Antibody recognition of a molybdopterin synthase sulfur carrier subunit

The target, the molybdopterin synthase sulfur carrier subunit from Asticcacaulis: MIRVLFFGKISDLIGQREITVPHEAGLTLHRLRDTVFSDLMAAQALKPSDIHMSVNQTKAREDIALNDIDEVAFFSVFSGG

The starting antibody Fv: VH: EVQLQQSGPELVKPGASVKISCKASGYNIAEYFMNWVKQSPEKSLEWIGEMLASEGFTTYNQNFKAKATLTVDQSSSTAYMQLKSLTSEDSAVYYCAREFNSSSSGDGYKLDVWGTGTTVTVSS VL: DIQMTQSPASLSASVGATVTITCRTSENISKYLAWYQQRQGKSPQLLVYAASTLADGVPSRFSGSGSGTQYSLKINSLQSEDVARYYCQHLLRTPYTFGGGTQLEIK

Predicted starting complex, target first:
Amino acid sequence: MIRVLFFGKISDLIGQREITVPHEAGLTLHRLRDTVFSDLMAAQALKPSDIHMSVNQTKAREDIALNDIDEVAFFSVFSGG
Amino acid sequence: EVQLQQSGPELVKPGASVKISCKASGYNIAEYFMNWVKQSPEKSLEWIGEMLASEGFTTYNQNFKAKATLTVDQSSSTAYMQLKSLTSEDSAVYYCAREFNSSSSGDGYKLDVWGTGTTVTVSS
Amino acid sequence: DIQMTQSPASLSASVGATVTITCRTSENISKYLAWYQQRQGKSPQLLVYAASTLADGVPSRFSGSGSGTQYSLKINSLQSEDVARYYCQHLLRTPYTFGGGTQLEIK
């Protein structure tokens, strides 16, 4: 099981502070993001570049393979032009 | 114009604490990560951590988790770093720096504006 | 943590020369790399980000290149005002570590 936390604006958009996701072989940070936010991105309520991520308190811009008991956090940051 | 003005030099005793300020102008401080960087007398740079006040999100270099505490006062547009239990190894110049992304694809991250620097000298 | 190995530690060159500073990384950082210039007694200033993109206001004689684990900053037509210490930094994942720095002097 993977623990998923949502902060600030993203928590408001999702309507939850936390969910639990089953761990599956081959699950990655970016695949999890794309699954969790697919509807919001299709509705244009959230851009992929607005979604920032951490795994076990490490903020990362690269994709990361997820392990059982990992903790993932999603949050937003303003982008300048 | 974006500017980061830091507090003046600190001369402190071992074991004391110090709180360094970094006042932002020209943008909303809460909307971007504020980074903190240590420059040793030997001129090496170490990334200390960063804070995003709008989300309440802070990330530390493991080497500084027990040393540094990052905060932001949004009403005064001022970021702070508190350093505790000071030793001579903490004598350095400390910088704040804004993390900024100029690319919609998410690959233009940089520390685009740096503070004026704060010299901390820990007397032996 | 991603290790950043910057070389040379110091260099001296004549005005008008071309110099190259390199930064090797312990793992692929996918061009999440910035270069900074720090003149004596001043704060660092951004030169290059995304490995090869010049920051606004930086003279075109500066250029960045590289990918994967090897990156370079090149200074063409070296000027006396380029006397400074130069640093690379990765911004792929925290902690965002720096190279050891390169001190550039004019001979």

Antibody residues carry the prefix H: or L: for the heavy or light chain and are numbered sequentially along each chain; target residues have no prefix. All structures and binding changes here were computed, not measured.

The site included a charged stretch, K59 to E62, and a largely nonpolar surface around F75, V77 and F78. H:E50 formed a salt bridge with K59, H:E99 with K59 and R61, and L:R93 with E62. The light chain's third loop hydrogen-bonded along the charged stretch, while the heavy chain covered the nonpolar surface. The starting Fv served as the first lead.

Round 1 concerned H:F57W/L:R93W, which was predicted to hurt binding. H:F57 had rested against S54 and F75, while L:R93 had touched A60 and paired with E62. The variant could not be placed reliably, so its contacts were unknown. Added bulk or the missing positive charge may have been responsible, and the pair was dropped.

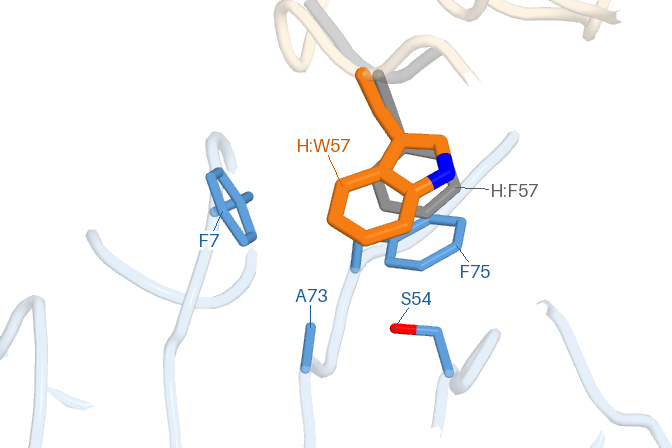
H:F57W is shown near F7, S54, A73 and F75, with the old side chain gray, the new one orange and target residues blue. In every panel, a dashed line is a polar contact in that particular model; the discussion ignores those that don't recur across predictions.

Following H:F100Y/L:T94V in round 2, the complex showed impaired predicted binding. H:F100 had lain against G80, and L:T94 had hydrogen-bonded to the K59 backbone. No dependable arrangement emerged for the variant. Valine lacks threonine's hydroxyl, a plausible cost, but the two effects could not be separated. The current lead stayed.

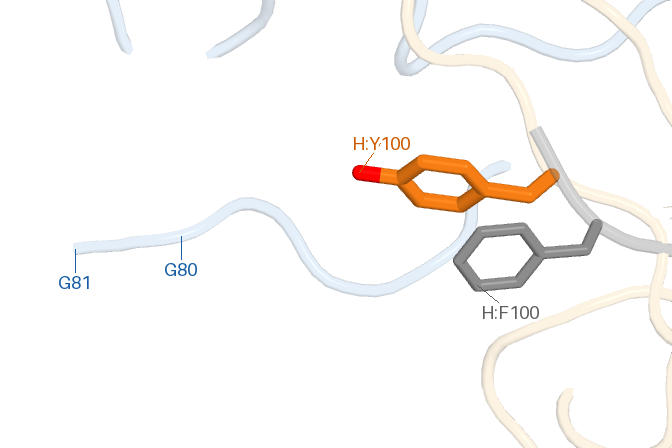
H:F100Y is shown beside G80 and G81.

Introducing H:E55N/H:Y109Q in round 3 greatly decreased the computed affinity. H:E55 had hydrogen-bonded to S76 and the G8 backbone, while H:Y109 had hydrogen-bonded to the target's H52 and packed against it and R61. The new geometry was uncertain, though removing a carboxylate and an aromatic ring could have loosened both areas. Neither change was kept.

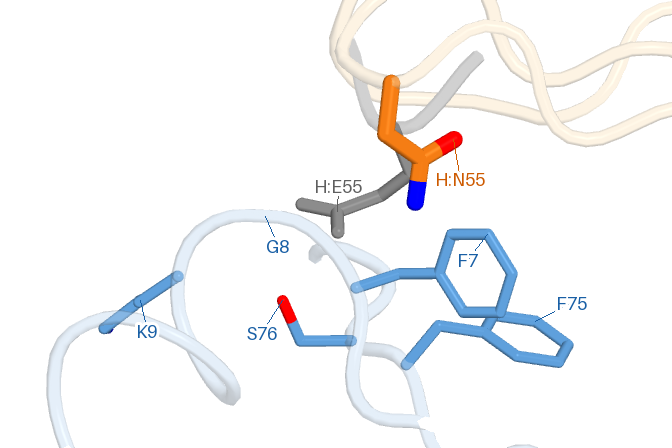
H:E55N is laid onto the earlier pose near F7, G8, K9, F75 and S76.

Round 4 brought H:F57M/H:T59L, which was predicted to help binding. H:M57 retained the contact with F75 and reached F7 in place of S54. H:L59 settled against Q57 and K59, which threonine had only grazed, and H:E31 gained a backbone hydrogen bond with F78. Flexible methionine probably suited the aromatic patch, while leucine offered a longer nonpolar reach. This variant became the current lead.

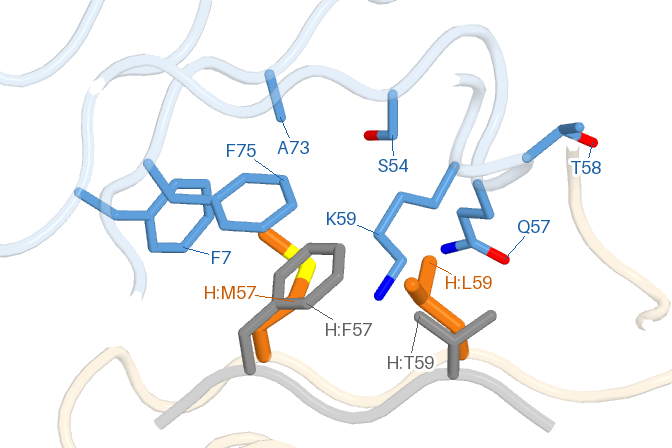
H:F57M/H:T59L is shown with F7, S54, Q57, K59 and F75.

Following H:F100Y/L:L92D in round 5, modelled binding was severely impaired. H:F100 had touched G80, while L:L92 had packed against E62 and shared a backbone hydrogen bond with R61. The variant had no trustworthy placement and was discarded. An aspartate directly against E62 may have brought repulsion where leucine had offered packing.

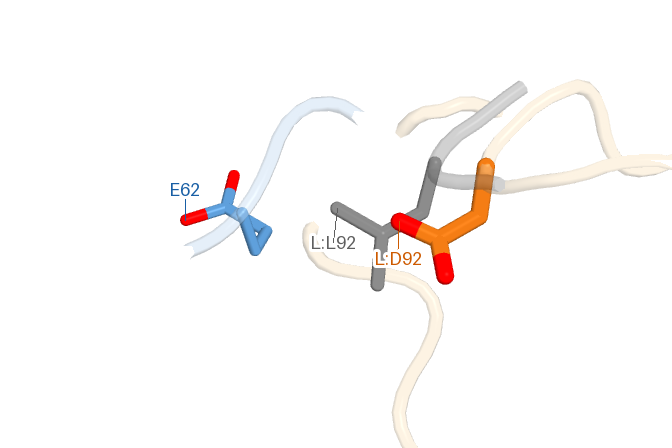
L:L92D is shown beside E62.

Introducing H:F33L in round 6 left the predicted affinity about the same. Leucine preserved packing with F75 and V77 but not K59. H:L52 gained contact with F75, whereas H:E31 lost its packing with F78, H:E55 its packing with F75, and L:Y96 its hydrogen bond to K59. A ring therefore seemed dispensable here, although the current lead retained phenylalanine.

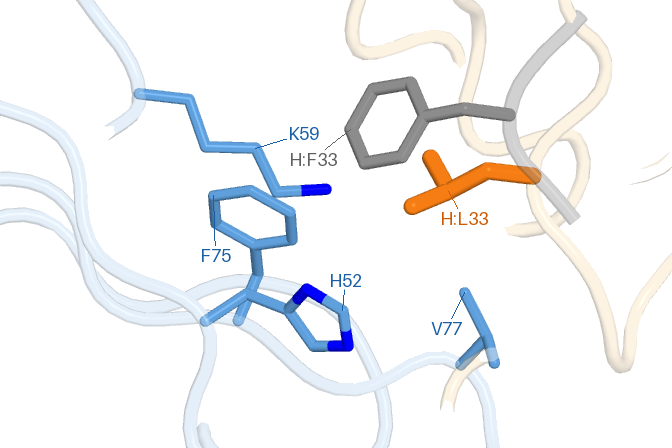
H:F33L is shown among H52, K59, F75 and V77.

Round 7 turned to H:L59I/L:T94S, which hurt computed binding. Isoleucine still touched K59 but lost Q57. Serine kept threonine's hydrogen bonds to the K59 backbone without its packing, and the bond from L:Y96 to K59 disappeared. These conservative changes apparently loosened the fit around the lysine, and both were set aside.

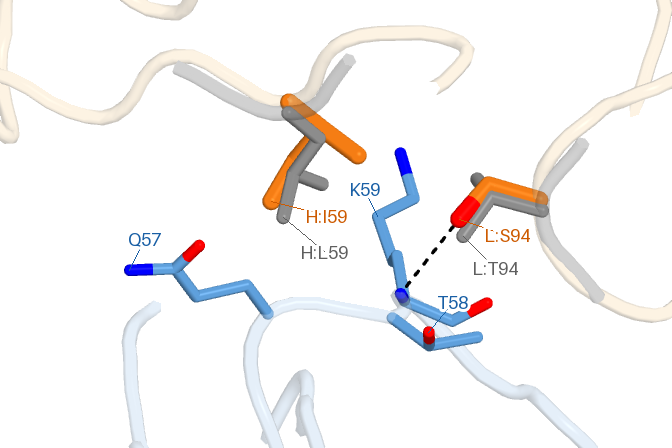
H:L59I/L:T94S is shown with Q57, T58 and K59.

Following H:E31G/L:L92I in round 8, the complex showed improved predicted binding. Glycine gave up packing against F78 but kept the backbone hydrogen bond, and H:N28 now touched that residue. L:I92 reproduced leucine's contacts with R61 and E62. Elsewhere, H:E55 lost contact with F75, and H:K65 lost a hydrogen bond to Q57. A better fit around F78 was possible, but the contacts did not clearly explain the gain. Both changes were carried forward.

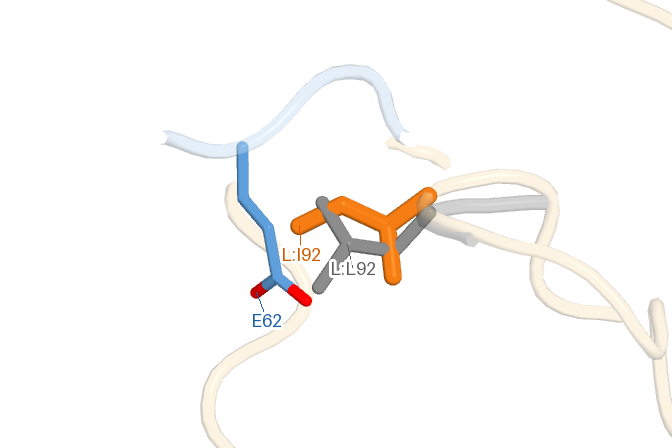
L:L92I is shown beside E62.

Introducing H:M57F/H:L59T in round 9 decreased the modelled affinity. Phenylalanine again touched S54 and F75 instead of F7 and F75, and threonine scarcely reached Q57 and K59. This reversal of round 4 supported the value of the methionine and leucine as a pair, and they stayed.

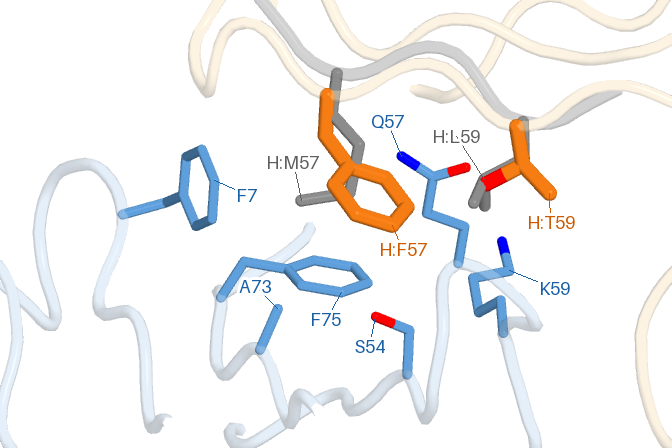
H:M57F/H:L59T is shown with F7, S54, Q57, K59 and F75.

Round 10 concerned H:F33Y/H:S102Q/L:R93L, which was predicted to hurt binding badly. H:Y33 kept the old packing and added a hydrogen bond to H52, while neither residue at H:102 made lasting contact. L:L93 touched T58 and A60 but forfeited the salt bridge to E62. Although L:Y32 gained contact with E62 and H:K65 with Q57, F78 lost its contacts with H:N28, H:G31 and H:Y32. The losses presumably outweighed the gains, and the variant was dropped.

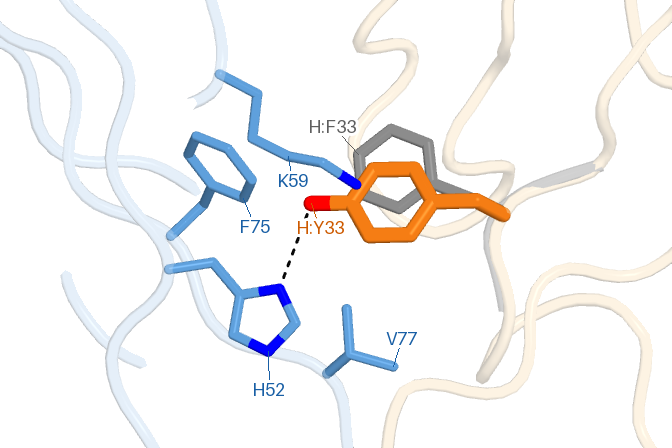
H:F33Y is shown among H52, K59, F75 and V77.

Following H:G31N/H:N101R in round 11, computed binding was impaired. H:N31 packed against F78, but the backbone hydrogen bond and the H:N28 contact there vanished. H:R101 bonded through its backbone to G80, which asparagine had only brushed. H:S103 also bonded to G80, while H:S104 let go of S49. The gains at G80 apparently could not offset the disturbance elsewhere, so the current lead stood.

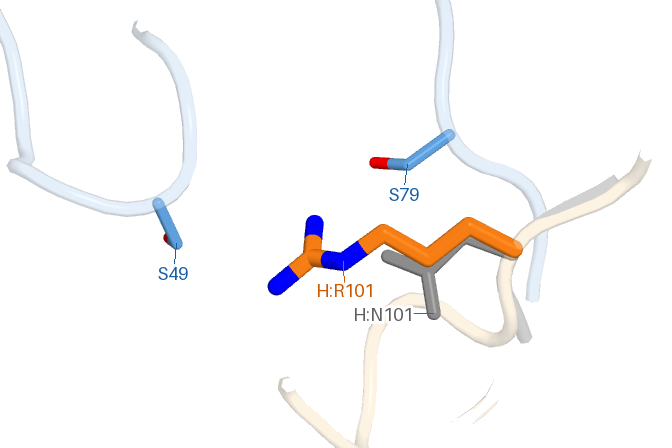
H:N101R is shown near S49 and S79.

Introducing H:Y32W/L:Y96K in round 12 sharply decreased the predicted affinity. H:Y32 had rested on F78, while L:Y96 had hydrogen-bonded to K59 and R61 and packed against K59. The new contacts could not be established. Lysine beside those positive residues may have been repelled, and tryptophan may have crowded F78. Neither was retained.

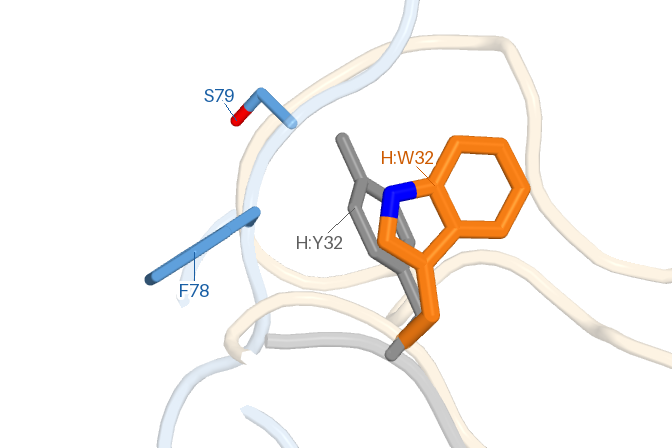
H:Y32W is laid onto the earlier pose near F78 and S79.

Round 13 brought H:F100Y/H:N101G/L:S30E, which was predicted to help binding. H:F100 had packed against G80 and H:N101 had skimmed it, yet neither replacement held a steady contact. L:E30 sat near the like-charged E62, where serine had made no stable contact, and H:S104 lost its bond to S49. These contacts did not explain the improvement, though glycine may have eased the loop's conformation. All three changes entered the current lead, so H:Y100, also present in rounds 2 and 5, was acceptable in this setting.

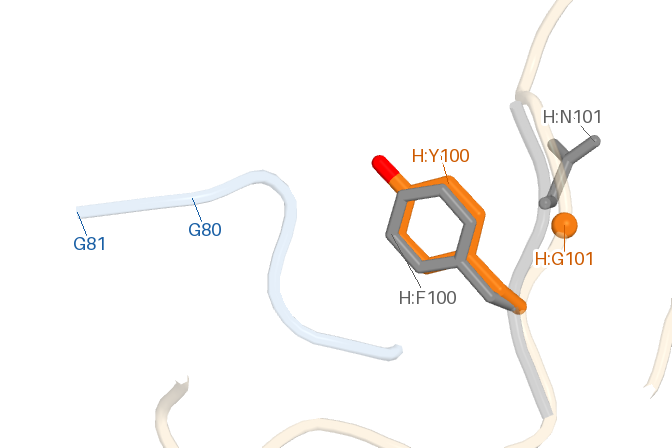
H:F100Y/H:N101G is shown beside G80 and G81.

Following H:Y109W in round 14, the complex showed improved modelled binding. Tryptophan packed against H52 and R61, just as tyrosine had. Because the change came alone, the gain could be assigned to it, probably because the broader indole covered the histidine ring and the arginine more fully. It was carried forward.

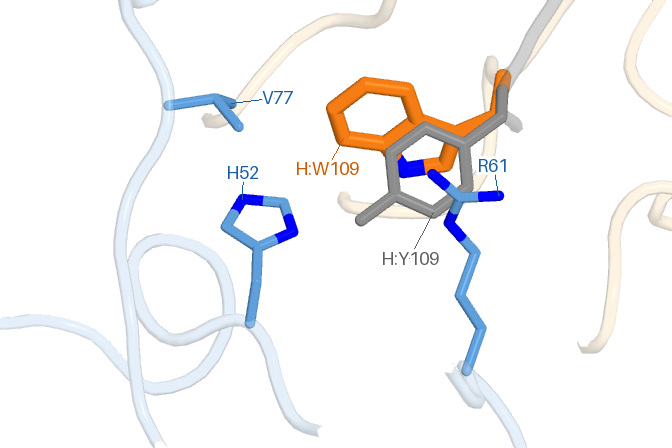
H:Y109W is shown with H52, R61 and V77.

Introducing H:M57F/H:W109Y/H:K110M in round 15 decreased the computed affinity. H:F57 kept F75 but lost F7, and H:Y109 presented a smaller ring to H52 and R61. Neither residue at H:110 steadily touched the target. Reduced packing was the likely cost, despite a new hydrogen bond from H:S103 to the G80 backbone, and the current lead remained.

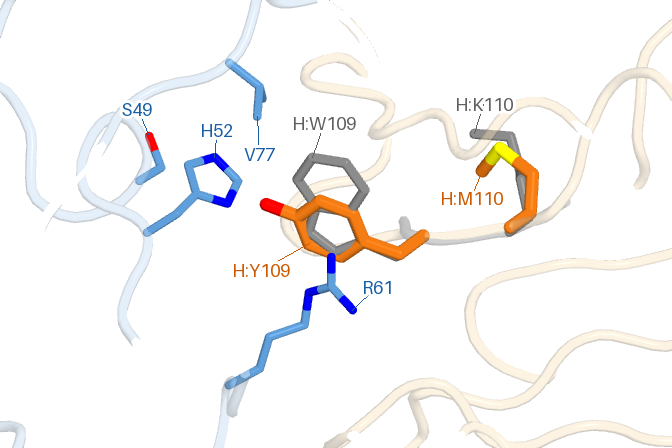
H:W109Y/H:K110M is shown near S49, H52, R61 and V77.

Round 16 turned to H:M57F/H:W109Y, which was predicted to hurt binding. Contact with F7 again disappeared, and tyrosine replaced tryptophan against H52 and R61. A decline thus did not require H:K110M. Since undoing round 14 could itself account for a loss, the separate contribution of H:M57 stayed unresolved. The pair was rejected.

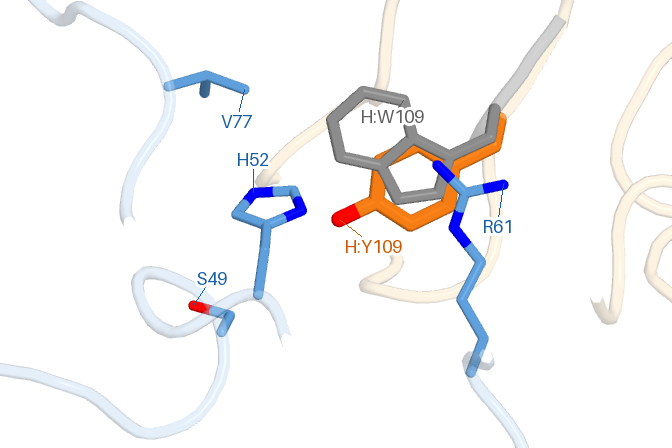
H:W109Y is shown near S49, H52, R61 and V77.

The best design was the lead from round 14, carrying H:E31G/H:F57M/H:T59L/H:F100Y/H:N101G/H:Y109W/L:S30E/L:L92I. It was predicted to bind far better than the starting Fv. In its confidently modelled interface, H:Y100 did rest against G80.

Its sequence: VH: EVQLQQSGPELVKPGASVKISCKASGYNIAGYFMNWVKQSPEKSLEWIGEMLASEGMTLYNQNFKAKATLTVDQSSSTAYMQLKSLTSEDSAVYYCAREYGSSSSGDGWKLDVWGTGTTVTVSS VL: DIQMTQSPASLSASVGATVTITCRTSENIEKYLAWYQQRQGKSPQLLVYAASTLADGVPSRFSGSGSGTQYSLKINSLQSEDVARYYCQHLIRTPYTFGGGTQLEIK

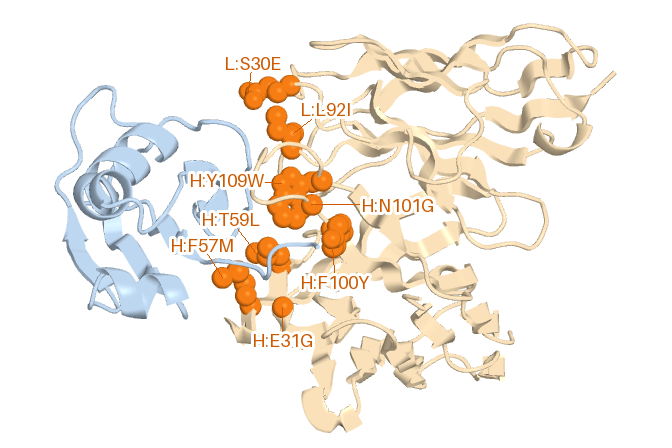
The whole final complex is shown with the target pale blue, the binder pale orange and side chains that differ from the start as orange spheres.

For this target, the predictions favored a broad aromatic side chain at H:109 against H52 and R61, and the pairing of flexible methionine at H:57, against F7 and F75, with leucine at H:59, against Q57 and K59. Either phenylalanine or leucine served at H:33. Glycine at H:31, favored together with isoleucine at L:92, kept a backbone bond to F78 while H:N28 and H:Y32 packed around it. The changes at H:100, H:101 and L:30 were supported only as a group.

The favored designs also preserved a polar core: acidic H:E50 and H:E99 facing the K59 and R61 patch, H:E55 at the G8 backbone, positive L:R93 at E62, and hydrogen-bonding L:T94 and L:Y96 around K59. The predictions argued against aspartate at L:92, lysine at L:96, nonpolar replacements at L:93, replacing L:T94, and loosening the hold on F78, although each of these cautions came from changes made in combination.